# Fitting a nanobody to a PilZ domain-containing protein

How does a binder cover a greasy patch that is surrounded by charges? That was the problem posed by this PilZ domain-containing protein from Acidobacteriota. Its exposed strands offered leucines to bury, but beside them lay acids and arginines, which give up their water reluctantly unless they get a polar partner in return.

The target: MLVGNVILMGDRTSNDDSRGMSVRDRRFCIRYPFASDAVVLDLETGSRTEGVTSDLSMGGIFVCTSKPLPSNTRVRITLTRKDQKLDGLGMVRIVKPRIGMGIEFLDLEQPHYGVLRRWIEQLGKSR

The starting nanobody: DVQLQASGGGSVQAGGSLRLSCVASQNLSNAKFTGWYRQVPGSQRERVALILGRVTDYAGSVEGRFTISRDNAKNSIYLQMNNLKPEDSAVYYCRASYDPDYWGQGTQVTVSS

In silico complex, binder last:
Amino acid sequence: MLVGNVILMGDRTSNDDSRGMSVRDRRFCIRYPFASDAVVLDLETGSRTEGVTSDLSMGGIFVCTSKPLPSNTRVRITLTRKDQKLDGLGMVRIVKPRIGMGIEFLDLEQPHYGVLRRWIEQLGKSR
Amino acid sequence: DVQLQASGGGSVQAGGSLRLSCVASQNLSNAKFTGWYRQVPGSQRERVALILGRVTDYAGSVEGRFTISRDNAKNSIYLQMNNLKPEDSAVYYCRASYDPDYWGQGTQVTVSS
Repeated sequence: MLVGNVILMGDRTSNDDSRGMSVRDRRFCIRYPFASDAVVLDLETGSRTEGVTSDLSMGGIFVCTSKPLPSNTRVRITLTRKDQKLDGLGMVRIVKPRIGMGIEFLDLEQPHYGVLRRWIEQLGKSR
Repeated sequence: DVQLQASGGGSVQAGGSLRLSCVASQNLSNAKFTGWYRQVPGSQRERVALILGRVTDYAGSVEGRFTISRDNAKNSIYLQMNNLKPEDSAVYYCRASYDPDYWGQGTQVTVSS
């Protein structure tokens, strides 16, 4: 949930839809004004999954989608917000069926770490 | 503490080939990923090719020309570079990421037109 999202991603308790979801689940799937569009490419199969991000941190993201990829899938992530794009490699750590998936960043393109930090700051201000 | 020793750089003319090697002091199969990066003076280090478990990923600028491979028995990764271009000139670094990251010392590749 917080900075160091690996902890959040390792915790299945972050956890329901708006009626059947816990408070932590609501935080994963609430659309923020600064949410980005996500394209997640499964590097083994070539499958594409699209969604919107939530719970963005320097270590990872949660991607809201009804069709999350399996745990431990290696992926390429493209995040797009307005005119800015962030590309990198990641691994699916947590799967919440029909809700989404938590993805740990493995390696982002170096210029995009600055973009990521700026997006996280904007997300924090919007809350 | 993992030590990485990179080698195989050198000077070639455009269109030529080189093969980089990186030998690790420990088993590379335990890393989250391994691979090659490159850096030109005045620029940030950029990803070239990675092995992540059973899959590989390449920067678009090298796809089709470069091939990364791993030999677990020799604790080594390799980068076969074909059809080299002057823009491929850089110091090439190998990396193994276990949290923390370990880097080789670099090997210079120079491609002249």

Numbering runs sequentially along each chain, with no antibody scheme. Every structure here was modelled, and every effect on binding is a computed estimate, untested by experiment.

In the starting model, binder Phe33 in CDR1 rested on target Leu106, and Leu52 in CDR2 lay against target Arg74 and Leu89. Around them ran salt bridges, including binder Lys32 to target Glu104, Arg54 to target Glu44, and both Arg47 and Arg95 to target Asp107. We will compare each mutant with its parent, the best design up to that point.

## 1. L52V and R54Y

The prediction for L52V with R54Y, both in CDR2, was a large setback. Valine shortened the side chain that had met target Arg74 and Leu89, and tyrosine removed the charge paired with target Glu44. No reliable complex emerged, and either mutation could have been responsible.

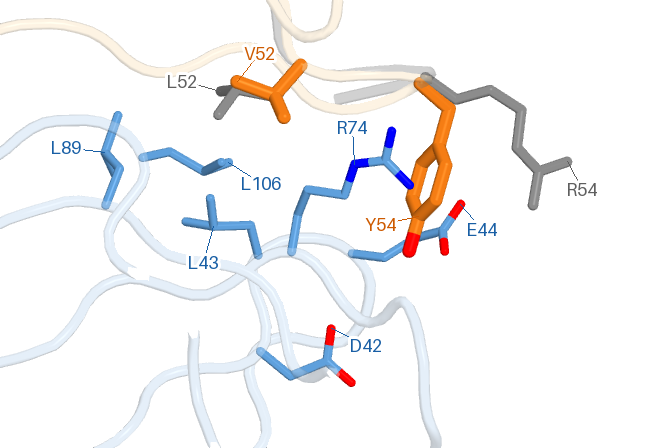
L52V and R54Y overlaid on the parent's pose near target Glu44, Arg74 and Leu89, with old side chains gray, new ones orange and target residues blue. Here and below, any dashes link polar atoms that lie close in one sampled model; the text follows the consensus of the predictions, so the two can differ.

## 2. L52F

For L52F alone, the computed verdict was a heavy loss. The binder could not be placed with confidence. Perhaps the space beside target Arg74 and Leu89 suited a leucine better than a broad, rigid ring.

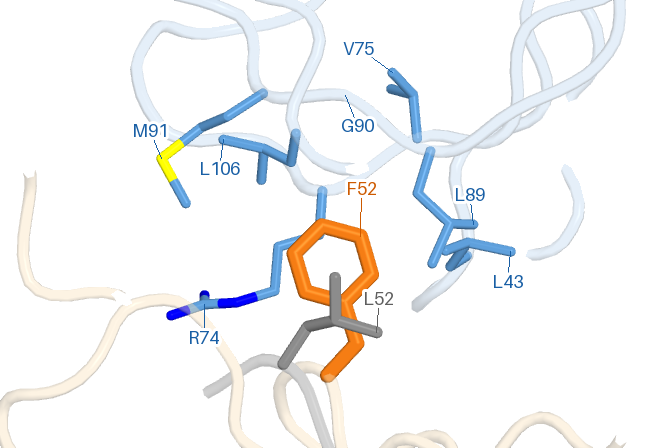
L52F beside target Arg74, Leu89 and Leu106.

## 3. L52I and R54Q

The complex bearing L52I and R54Q was predicted to be far looser than the parent's, and its geometry was uncertain. Isoleucine moved a branch closer to the backbone, while neutral glutamine could not keep the salt bridge to target Glu44. Shape, charge or both may have mattered.

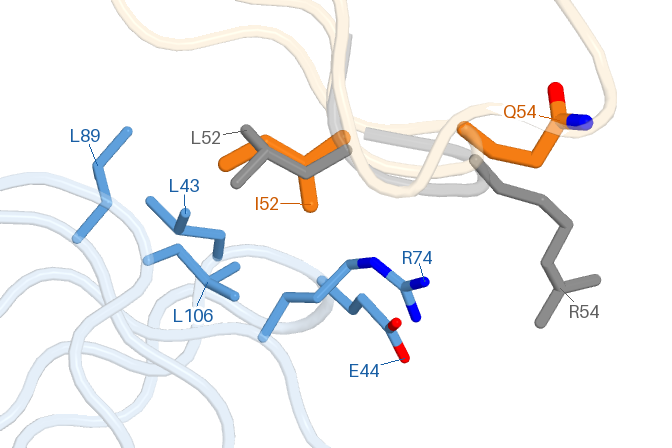
L52I and R54Q near target Glu44, Arg74 and Leu89.

## 4. K32W and F33K

With K32W and F33K in CDR1, the binder was expected to bind much less tightly. There was no trustworthy pose, but the chemistry suggested two costs: target Glu104 lost its lysine partner, and a charge replaced the ring that had covered target Leu106.

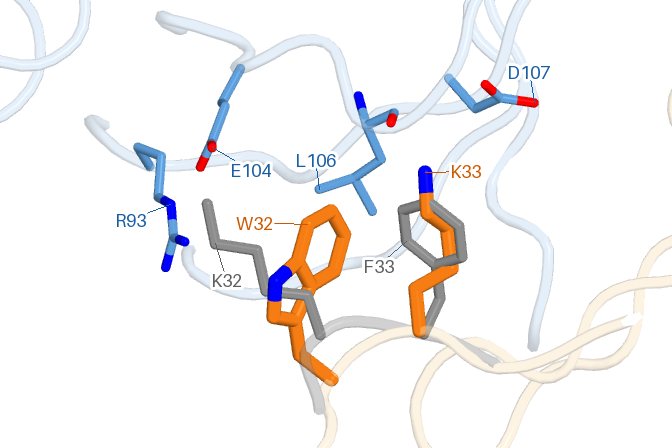
K32W and F33K overlaid on the parent's pose near target Glu104 and Leu106.

## 5. G53W and D57E

The modelled effect of G53W and D57E in CDR2 was to weaken binding sharply. Binder Gly53 had grazed target Arg74, and Asp57 had paired with target Arg76 while touching Leu89. The mutant found no convincing placement. Since glutamate kept the charge, its extra length or the tryptophan's bulk seemed likelier causes.

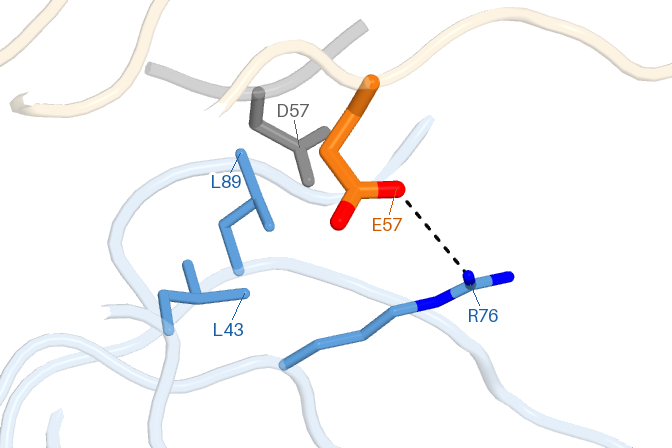
D57E near target Leu43, Arg76 and Leu89.

## 6. F33L and D57T

All told, the mutant with F33L and D57T was predicted to bind far more strongly, and it became the parent. Binder Leu33 still covered target Leu106, whereas Thr57 gave up the salt bridge to target Arg76 and only brushed Leu89.

The binder shifted, and its Leu50 left target Leu89. Its Lys32 now lay against target Met91 and Leu106 and made a backbone hydrogen bond to target Arg74. The new side chains may have let CDR1 settle closer, though this mutant could not divide the credit between them.

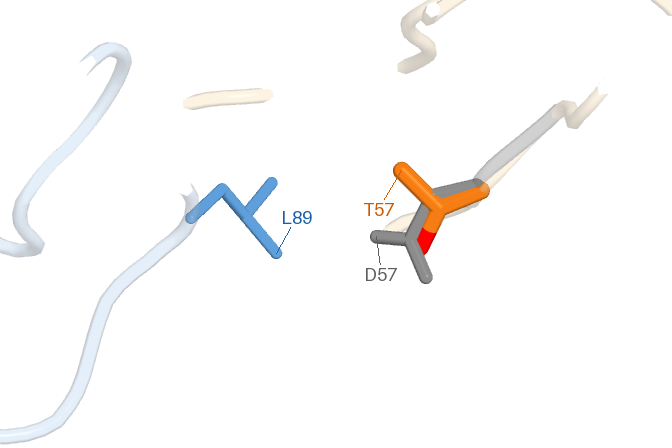
D57T beside target Leu89, with the old binder overlaid on the new pose.

## 7. L52I

L52I on this new parent was a predicted setback. Isoleucine kept target Arg74 and Leu89 and also reached Leu43 and Leu106. Binder Arg54 gained a backbone hydrogen bond to target Glu44, and Asp99 a salt bridge to target Arg93, while binder Tyr37 stopped leaning on target Asp107. Notice that the contacts were mostly gains, so they did not readily explain the loss.

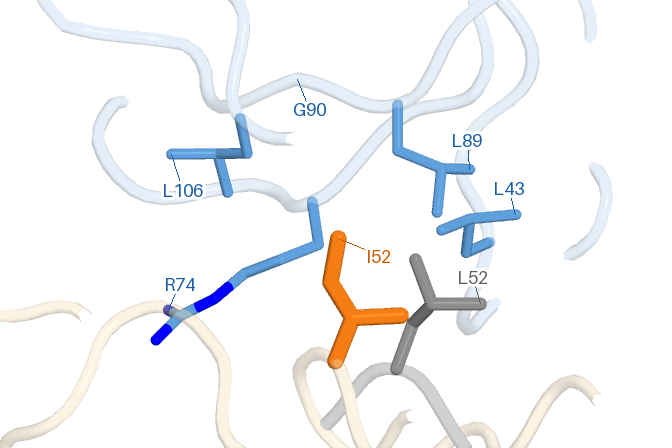
L52I among target Leu43, Arg74, Leu89 and Leu106.

## 8. R95H and D99R

For R95H and D99R in CDR3, the computed verdict was a large loss. Binder Arg95 had held target Asp107 by a salt bridge and the Leu106 backbone by a hydrogen bond; histidine, in a shifted pose, did neither.

Binder Asp99 had touched target Leu8 and sat near the like-charged Glu104. Arg99 instead bonded to target Asp87 and Thr78 but pressed against the positive Arg76. The links from binder Lys32 to target Arg74 and from binder Arg47 to target Glu109 also went. Apparently the new bonds could not repay these losses.

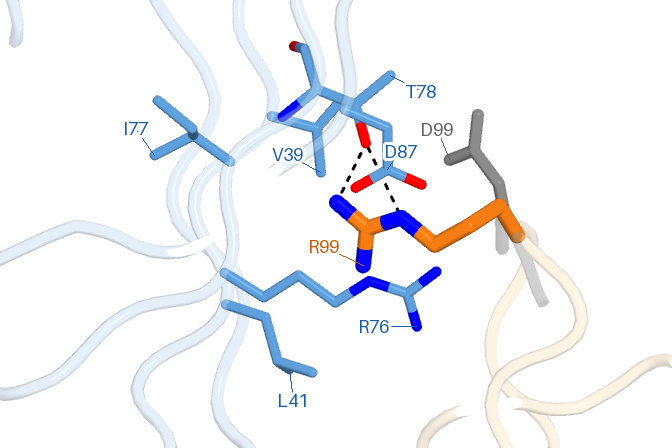
D99R near target Arg76, Thr78 and Asp87, with the old binder overlaid on the new pose.

## 9. L33F and L52I

The complex with L33F and L52I was predicted to be much looser, and it had no dependable pose. L52I alone had done less harm on the same parent, so at least in this background, leucine seemed to fit against target Leu106 better than phenylalanine.

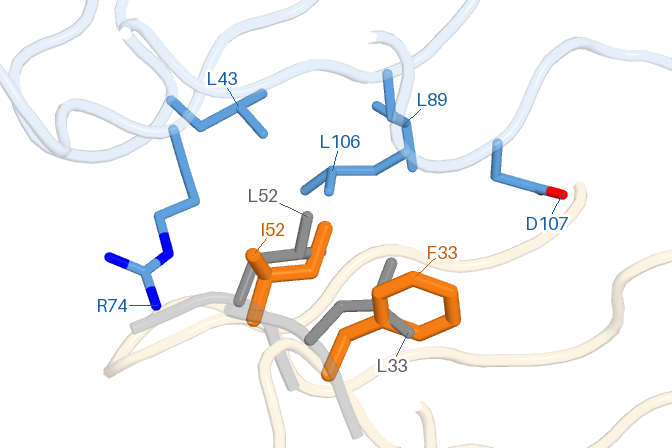
L33F and L52I near target Arg74, Leu89 and Leu106.

## 10. G53T

With G53T, the binder was expected to bind far less tightly. Threonine made fuller contact with target Arg74 than glycine had, but the pose moved and binder Arg54 no longer rested on target Glu44. Glycine allows backbone angles that other residues resist, and CDR2 may have needed that freedom.

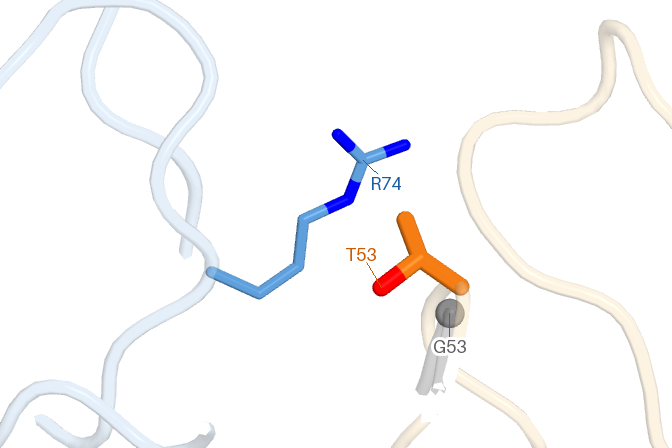
G53T beside target Arg74.

## 11. L50F and Y102H

What L50F and Y102H did was greatly weaken predicted binding. In CDR2, Phe50 kept the leucine's contact with target Asp107 and added Leu89; in CDR3, His102 lost the tyrosine's faint touch on target Ser14. The binder moved, possibly pushed by the larger ring at position 50.

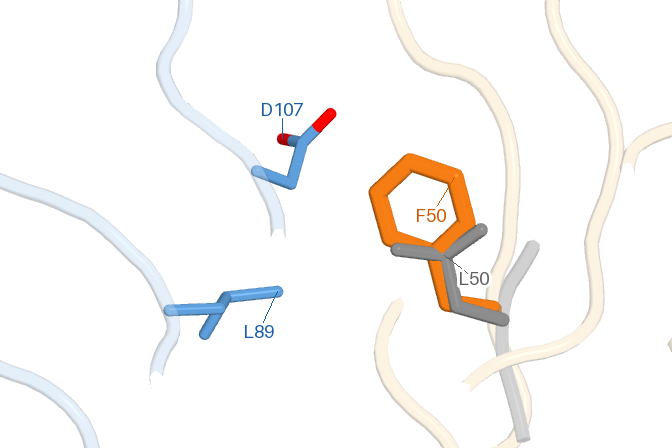
L50F against target Leu89 and Asp107.

## 12. A31N and R95T

A31N with R95T was a major setback in the modelling, which gave no credible complex. Ala31 in CDR1 had only skimmed target Arg74, whereas binder Arg95 had gripped target Asp107 and the Leu106 backbone. Losing the arginine was the more plausible cause, though it was not isolated.

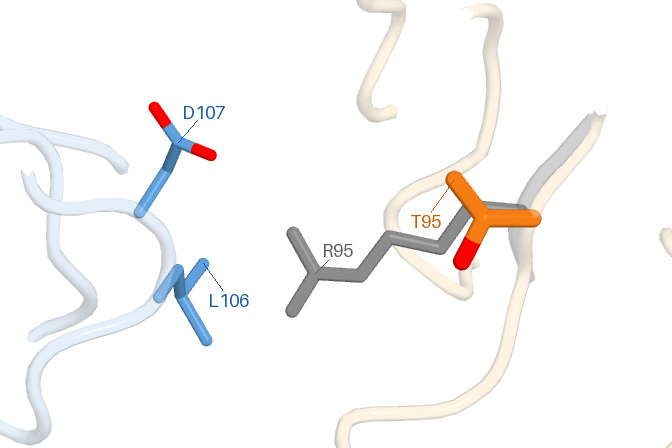
R95T overlaid on the parent's pose near target Leu106 and Asp107.

## 13. Y102S

For Y102S, the computed verdict was roughly neutral, and the parent was kept. The pose shifted and the glancing contact with target Ser14 vanished at little apparent cost. That hinted that L50F had been the more damaging half of mutant 11.

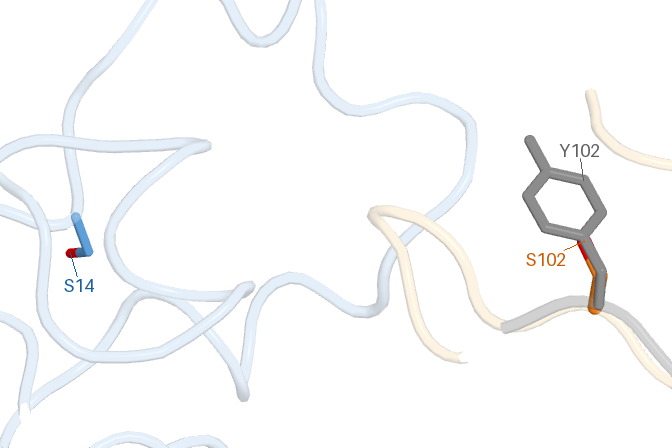
Y102S near target Ser14.

## 14. P100N

The complex bearing P100N in CDR3 was predicted to be tighter, and this mutant became the parent. Proline had lain against target Arg12, while asparagine found no lasting partner. As the pose adjusted, binder Leu52 also left target Leu89. The contacts did not explain the gain; releasing proline's backbone constraint may have relaxed the loop.

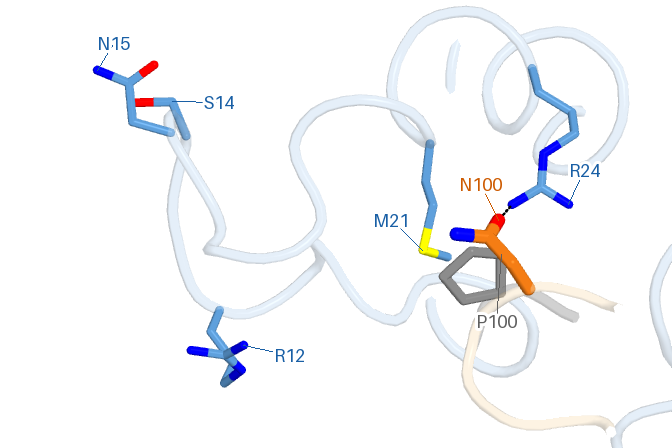
P100N near target Arg12, Ser14 and Asn15.

## 15. L52F and V55M

With L52F and V55M in CDR2, much weaker binding was expected. Phe52 spread beyond target Arg74 onto Leu43, Leu89 and Leu106, and Met55 kept target Leu43 but traded Glu44 for Leu89. As the binder moved, its Lys32, Tyr37 and Arg47 lost their packing against target Glu104, Asp107 and Leu89, respectively. Extra bulk in one loop seemed to unseat its neighbours.

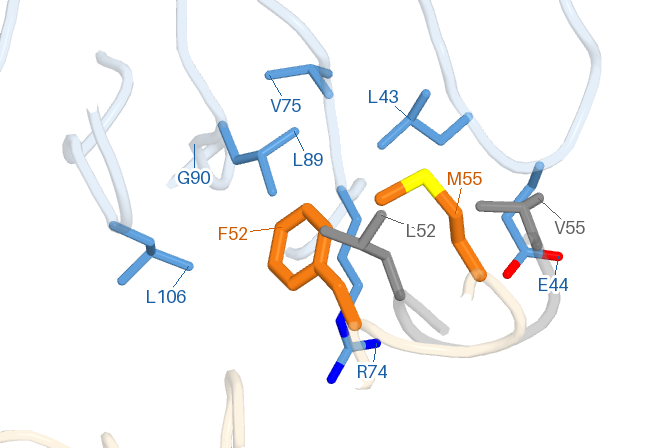
L52F and V55M near target Leu43, Glu44, Arg74 and Leu89.

## 16. G53N and D99Y

G53N and D99Y weakened modelled binding. Binder Asn53 leaned on target Arg74, the pose moved, and binder Arg54 lost its packing against target Glu44, just as with G53T. Tyr99 also dropped the aspartate's contact with target Met9, so either mutation could have contributed.

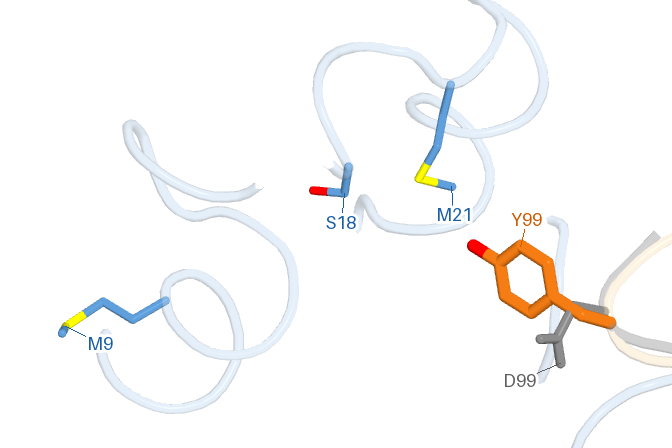
D99Y near target Met9, Ser18 and Met21.

## 17. V55S and S97L

Overall, the mutant with V55S and S97L was predicted to bind more strongly, and it became the parent. Binder Val55 had simply rested on the target loop at Leu43 and Glu44. Serine hydrogen-bonded to the backbone of both while still touching Leu43. In CDR3, Ser97 had lacked a steady partner, and leucine reached target Leu106.

In the adjusted pose, binder Leu52 regained target Leu89, although binder Arg95 lost its hydrogen bond to the target backbone. Both mutations made chemical sense, polar to backbone and greasy to leucine, but neither was tried alone.

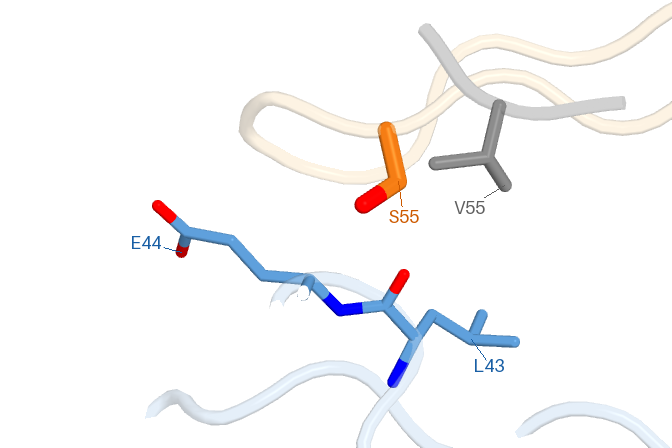
V55S beside target Leu43 and Glu44.

## 18. G53E and R54Y

The prediction for G53E with R54Y was a severe setback, with no reliable placement. The pair replaced the glycine near target Arg74 and removed the salt bridge to target Glu44. It also put an acid close to that acidic loop, which may have added repulsion.

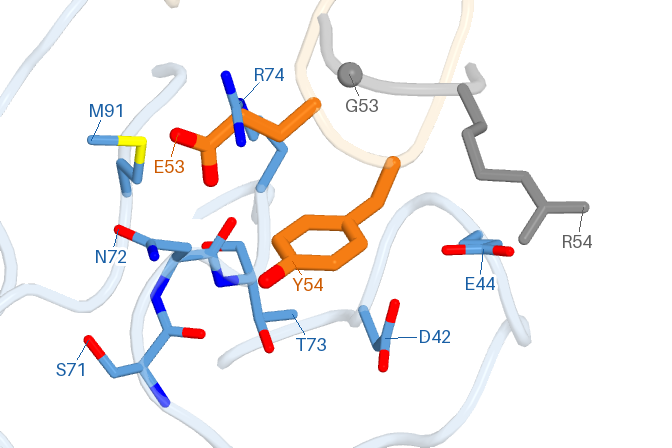
G53E and R54Y overlaid on the parent's pose near target Asp42, Glu44 and Arg74.

## What this target wants from a binder

The best design was mutant 17, carrying F33L, V55S, D57T, S97L and P100N. It was predicted to bind far better than the starting nanobody, with a confidently modelled interface.

Its sequence: DVQLQASGGGSVQAGGSLRLSCVASQNLSNAKLTGWYRQVPGSQRERVALILGRSTTYAGSVEGRFTISRDNAKNSIYLQMNNLKPEDSAVYYCRALYDNDYWGQGTQVTVSS

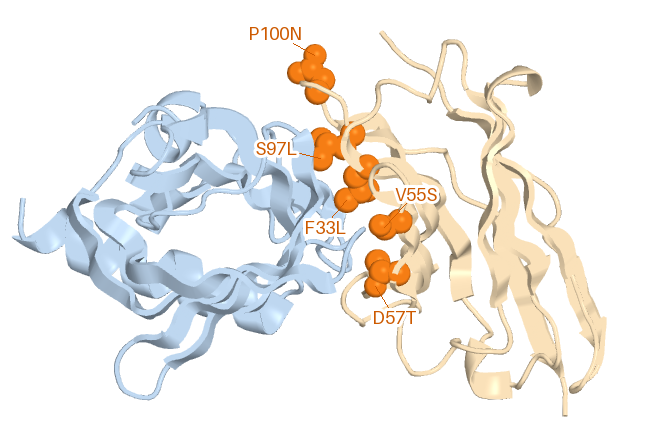
The whole final complex, with the target pale blue, the binder pale orange and the side chains that differ from the start as orange spheres.

At the centre, the predictions favored moderately sized aliphatic side chains: binder Leu33 and Leu97 on target Leu106, and binder Leu52 against target Leu43, Arg74 and Leu89. Around that centre, the favored design kept positive partners for the target's acids, with Lys32 for Glu104, Arg54 for Glu44, and Arg47 and Arg95 for Asp107, which also took a hydrogen bond from framework Tyr37. It carried small polar residues at binder positions 55 and 57 and asparagine at 100. Of the retained mutations, only P100N was tried alone.

The predictions disfavored phenylalanine or isoleucine at binder position 52, and every mutant that replaced Gly53. Mutants that put a ring at 50 or removed Lys32, Arg54 or Arg95 also fared badly, though each carried a second mutation. Above all, the predictions favored a fit that kept the surrounding charged partners seated over one that merely touched more of the target.